# Changing a nanobody against a Bacillota phage-related protein

The target is a phage-related protein from Bacillota: MFNKKNNIFVRTPDLKLQTYHTSGGKDLIIEYLDSLPKDESALGYAILEMLANRGFEALEALETRQVRGKLWEIKFRRKNRIFYAVVEDGCVYLLHACKKQKGKAEIHEIETALQRMKEIL

The starting nanobody, numbered sequentially along its chain: QVQLVESGGGVVQAGGSLRLSCAASGSNFEIVGMAWYRQAPGNVRRLVAAISISGRHKNYEDSVRGRFTISRDNAENTVSLQMNSLKPEDTAIYYCNVYYVDEDTGKLYESWGQGTQVTVSS

All structures and binding effects here are evaluated by computer, so they are predictions rather than measurements.

## CDR2 and the target's E49

Problem: Binder S54 hydrogen-bonds to target E49 through both its backbone and its side chain. Is S54A predicted to bind better, worse or the same as the starting design, our first incumbent?

Solution: Worse. A54 only grazes E49, and both bonds are gone. The serine hydroxyl, a good partner for a carboxylate, probably helps hold this loop against the target helix.

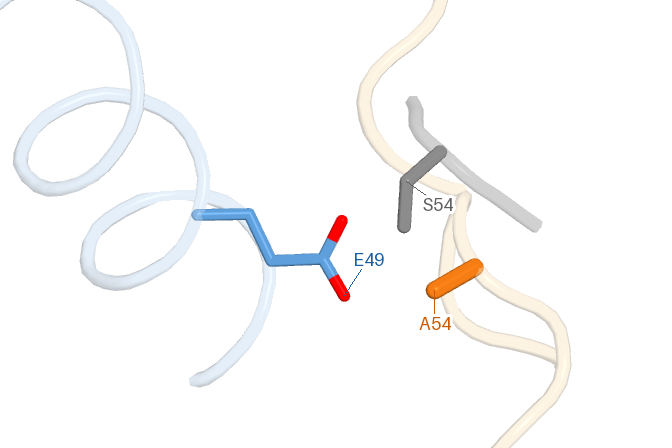
S54A beside target E49, with the old side chain gray, the new one orange and target residues blue. Each close-up shows one of several predicted models, with close polar atoms joined by dashes; a bond that most other predictions lack is treated as absent in the text.

Problem: Nearby in CDR2, S52 rests against target E49 and hydrogen-bonds to it. Does S52N leave predicted binding intact?

Solution: No, it impairs it severely, and the model cannot place the binder reliably. Asparagine can also donate hydrogen bonds, but its flat, polar amide may be a poor fit here.

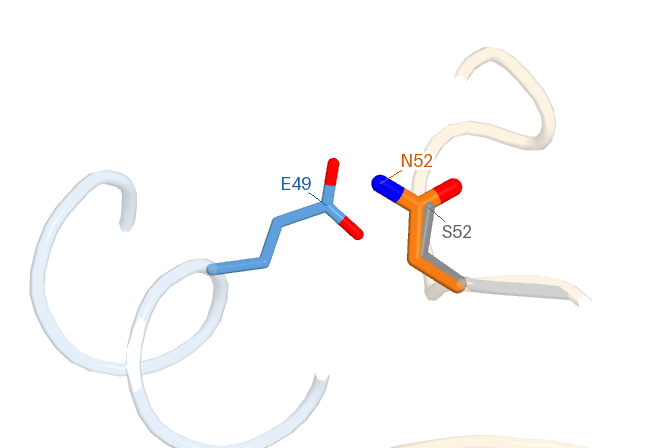
S52N overlaid on the incumbent's pose, with target E49.

## CDR3 and the target's A61

Problem: Binder G106 makes a backbone-to-backbone hydrogen bond with target A61. Would G106E bind any differently from the incumbent in the model?

Solution: Yes, more weakly. The bond disappears, and E106 just brushes E60 and A61. A long acidic side chain next to the target's acidic E60 plausibly pushes the loop away.

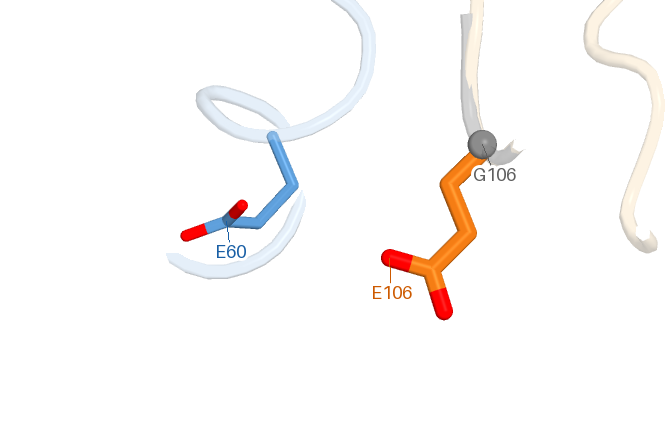
G106E beside target E60.

Problem: L108, also in CDR3, lies against target A61 and shares a backbone hydrogen bond with it. Does L108V sacrifice predicted binding strength?

Solution: Yes, a great deal, and no dependable complex emerges. Valine is still hydrophobic, but it is shorter and branches closer to the backbone, so it may not fill leucine's space.

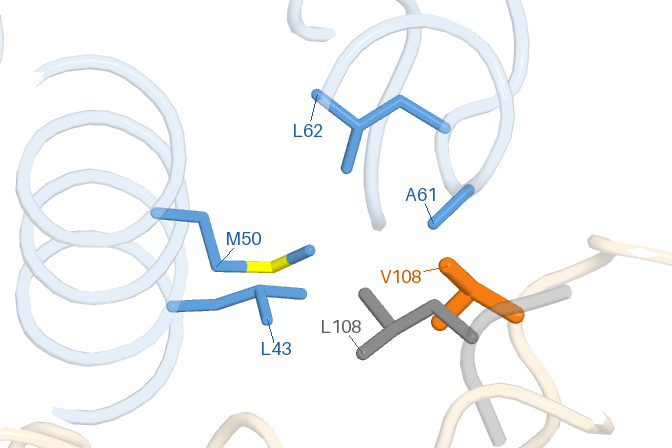
L108V among target L43, M50, A61 and L62.

Problem: L108Y puts an aromatic ring in place of that same leucine against target A61. Is this design predicted to be better, worse or the same as the incumbent?

Solution: Far worse, with no trustworthy binding arrangement. Extra bulk evidently does not substitute for leucine, perhaps because a rigid ring cannot settle into the same space.

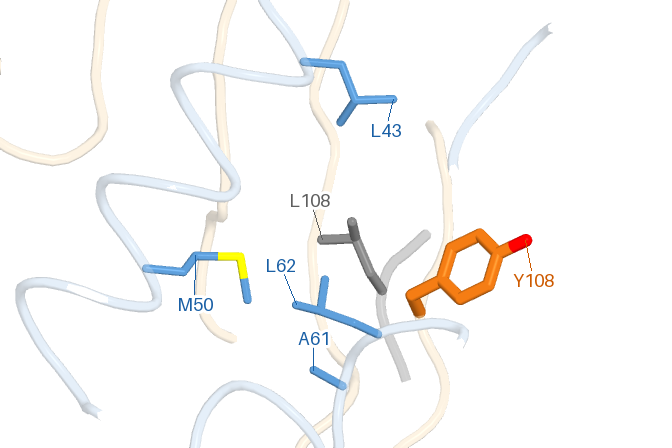
L108Y overlaid on the incumbent's pose, with target L43, M50, A61 and L62.

Problem: L108S swaps the leucine touching target A61 for a small polar residue. Does it leave predicted binding intact?

Solution: No, it impairs it badly, and the binder's position becomes uncertain. Serine has the same backbone groups to offer A61, so the missing hydrophobic side chain is the likely cause.

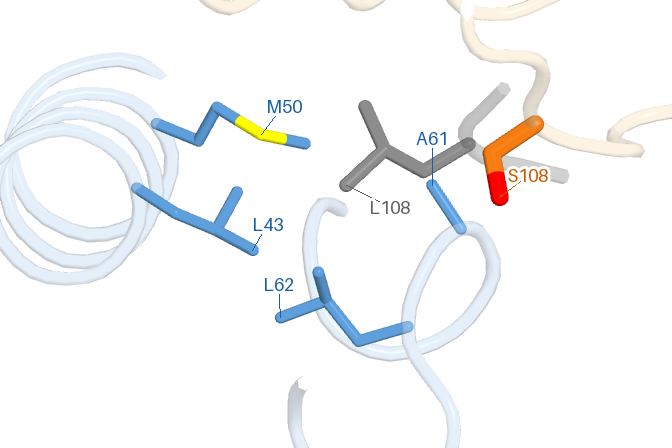
S in place of L108, overlaid on the incumbent's pose, with target L43, M50, A61 and L62.

## Around the target's K38 and A61

Problem: Binder N59, in CDR2, leans on target K38 and hydrogen-bonds to its backbone. Would N59Y change the predicted binding?

Solution: Yes, it becomes far weaker, and the model finds no convincing placement. Tyrosine probably cannot reproduce the short amide's bond, and its ring may crowd the helix.

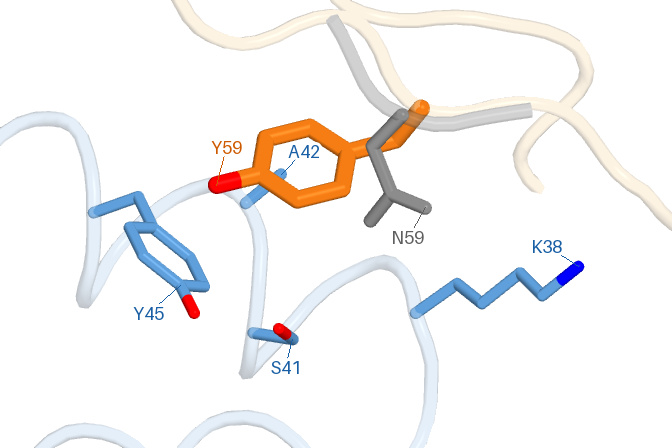
N59Y near target K38, S41, A42 and Y45.

Problem: K107, in CDR3, makes only glancing contact with target E60 and A61. Does K107F sacrifice predicted strength?

Solution: Yes, heavily, leaving no reliable complex. Such faint contacts do not explain so large a loss. Lysine's charge may be useful near E60, or phenylalanine may disturb the loop.

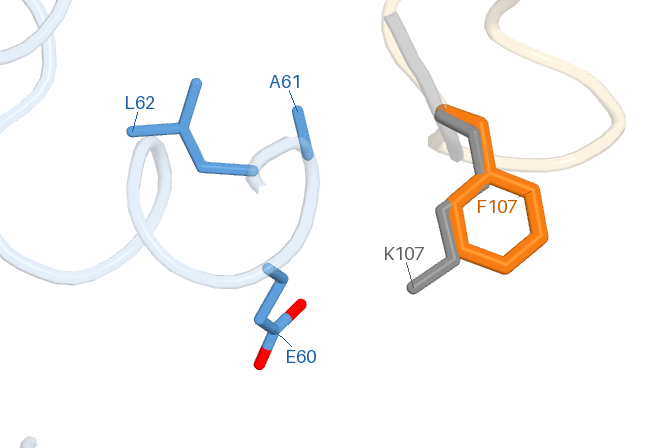
K107F near target E60, A61 and L62.

Problem: L108A trims the CDR3 leucine that meets target A61 down to a methyl group. Is it predicted to be better, worse or the same?

Solution: Far worse, again without a credible docking position. With valine, tyrosine, serine and alanine all faring poorly, the site appears to need leucine's particular reach and shape.

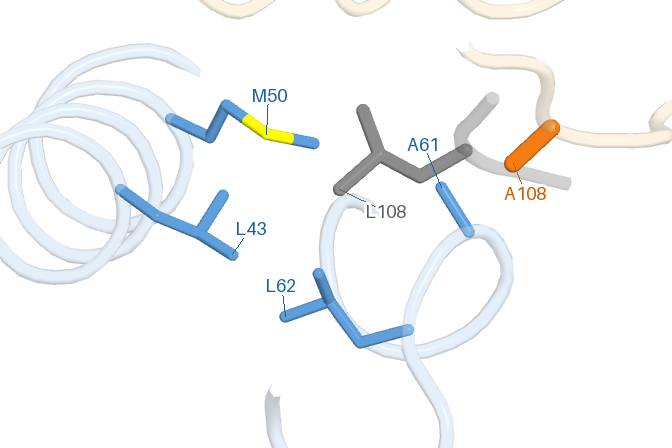
L108A overlaid on the incumbent's pose, with target L43, M50, A61 and L62.

## Along the helix from Y45 to R54

Problem: S52I replaces the CDR2 serine that touches and hydrogen-bonds to target E49 with a branched hydrocarbon. Does it leave predicted binding intact?

Solution: Yes, and it improves it, so this design becomes the incumbent. I52 nestles against Y45 and E49. Elsewhere, binder R56 gains a salt bridge to E49, binder V101 and L108 reach M50, and binder I53 loses its backbone bond to E49. Well-shaped nonpolar contact seems to be worth more here than serine's hydrogen bond.

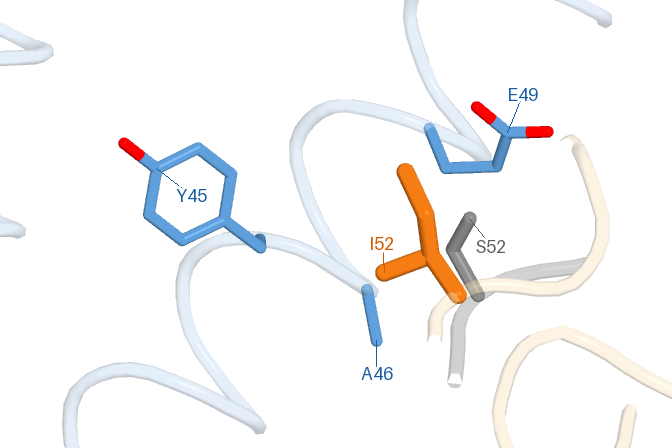
S52I with target Y45, A46 and E49.

Problem: H57, in CDR2, sits against target Y45. Would H57R bind any differently from the new incumbent in the model?

Solution: Yes, far more weakly, and the complex is no longer predicted with confidence. Histidine's compact ring may suit the tyrosine in a way that long, flexible, charged arginine does not.

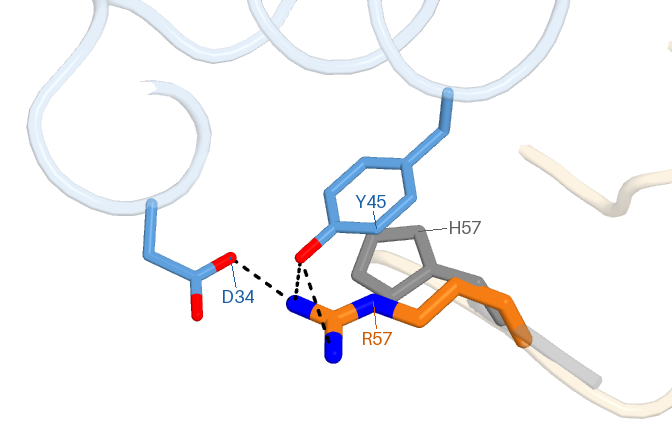
H57R near target D34 and Y45.

Problem: E30, in CDR1, forms a salt bridge with target R54. Does reversing its charge with E30R sacrifice predicted strength?

Solution: No, strength improves, and the change joins S52I in the incumbent. R30 lies against R54 despite their like charges. Binder V101 loses contact with M50 and R54, and binder E103 loses a salt bridge to R54. Arginines can stack their flat ends, which may help, but the contacts do not really explain the gain.

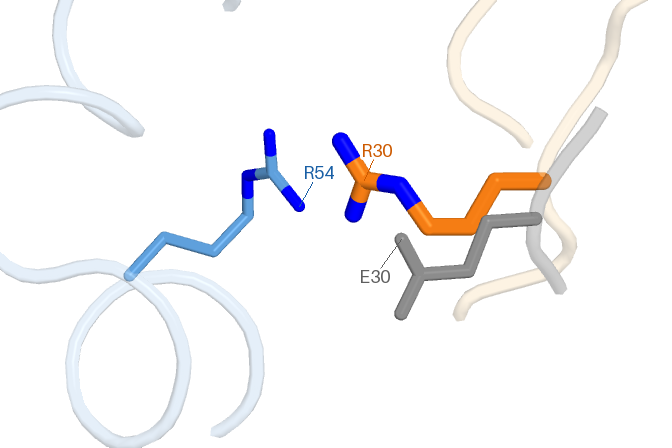
E30R beside target R54.

Problem: Binder I52 now touches target Y45 and E49. Is I52F predicted to be better, worse or the same as the incumbent?

Solution: Far worse, with no position the model can settle on. Hydrophobicity alone is apparently not enough, and the phenyl ring is probably too broad for the gap beside the helix.

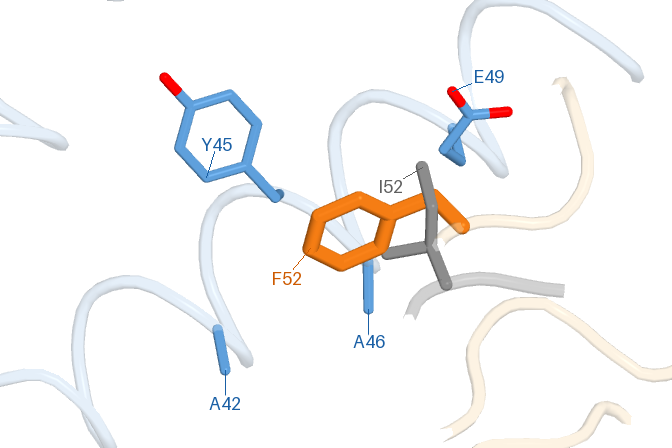
I52F with target A42, Y45, A46 and E49.

Problem: Next door in CDR2, I53 rests on target E49. Does I53E leave predicted binding intact?

Solution: Yes, and it improves it, so the incumbent takes on this change too. E53 restores the backbone hydrogen bond to E49, although it brings two negative charges close together. Binder I52 now also touches A46, and framework D62 gains a salt bridge to target K38. The benefit may come from better overall seating rather than from the new charge.

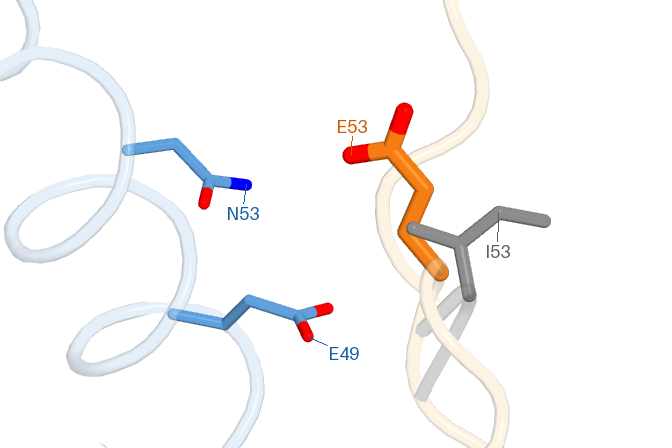
I53E with target E49 and N53.

## Contacts made by CDR3 and CDR2

Problem: In the current incumbent, G106 of CDR3 only skims target E60 and A61. Would G106A make any difference to predicted binding?

Solution: No, essentially none, and the incumbent keeps its glycine. A106 touches E60 and makes a backbone hydrogen bond with A61, but these contacts bring no clear gain. The position seems to tolerate a small neutral side chain more readily than a glutamate.

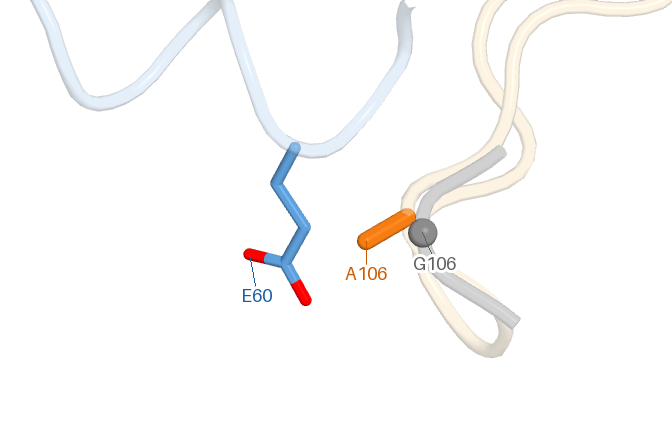
G106A beside target E60.

Problem: Binder I52 now contacts target Y45, A46 and E49. Does I52H sacrifice predicted strength?

Solution: Yes, drastically, and the binder has no dependable placement. Histidine, phenylalanine and asparagine all carry flat groups that branch one carbon farther out than isoleucine does. That shape may be what this site rejects, whether polar or not.

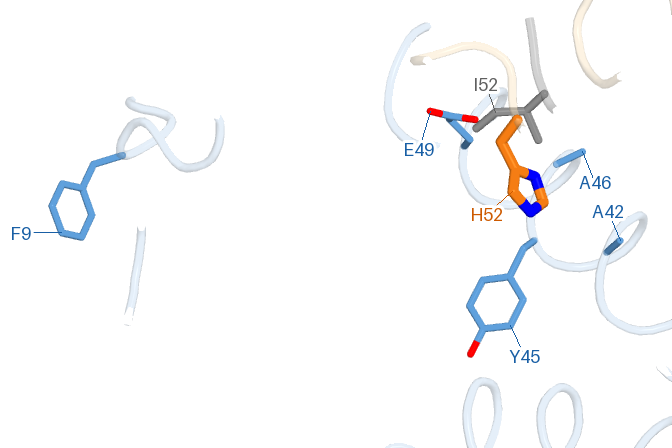
I52H with target F9, A42, Y45, A46 and E49.

Problem: Y99, in CDR3, lies against target L43 and hydrogen-bonds to target R77. Is Y99R predicted to be better, worse or the same as the incumbent?

Solution: Worse, so the tyrosine stays. R99 still touches L43, but it trades the hydrogen bond for a positive charge close to R77, and binder L108 loses contact with M50. Repulsion probably unsettles this part of the loop.

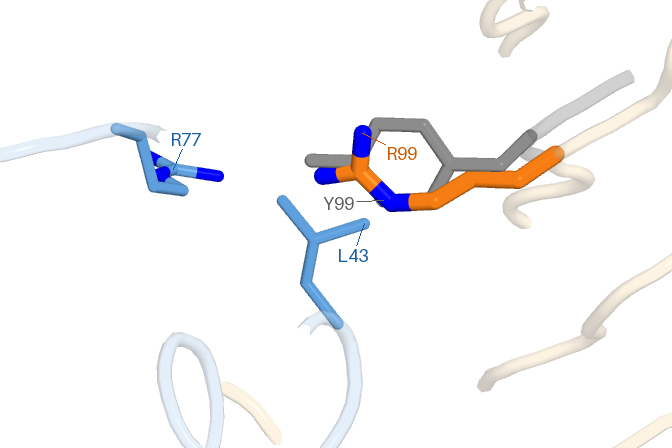
Y99R with target L43 and R77.

## What this target wants

The best design carries E30R, S52I and I53E. It is predicted to bind far better than the starting nanobody, with a confidently modelled interface.

Its sequence is: QVQLVESGGGVVQAGGSLRLSCAASGSNFRIVGMAWYRQAPGNVRRLVAAIIESGRHKNYEDSVRGRFTISRDNAENTVSLQMNSLKPEDTAIYYCNVYYVDEDTGKLYESWGQGTQVTVSS

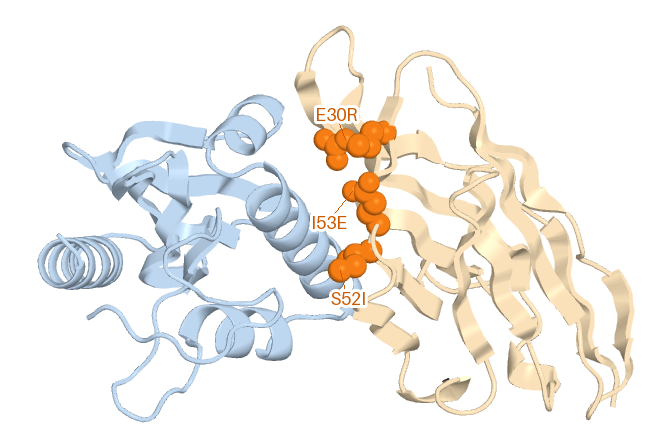
The whole final complex, with the target pale blue, the binder pale orange and the side chains that differ from the start as orange spheres.

Along the target helix bearing Y45, A46 and E49, the predictions favor a compact, branched hydrophobe at binder position 52. Isoleucine beats serine, while asparagine and the two rings tried are strongly disfavored. They also favor glutamate over isoleucine at 53 and serine at 54, where the hydroxyl bonds to E49. H57 is best kept against target Y45, and N59 against the backbone of target K38, as the longer replacement tried at each is very costly.

In CDR3, the predictions favor leucine at 108, touching target M50 and bonding to the backbone of A61, over every smaller or larger residue tried. Tyrosine suits 99, where it meets both L43 and R77 of the target. Lysine is preferred to phenylalanine at 107, and in the final design it hydrogen-bonds to the backbone of target E60. Position 106 accepts glycine or alanine.

Charge has to be judged site by site. The predictions disfavor glutamate at binder 106, near target E60, and arginine at binder 99, near target R77. Yet they favor R30 beside target R54 and E53 beside target E49. The largest predicted losses mostly come from changing the size or shape of side chains that already fit, so those are the changes to approach most cautiously.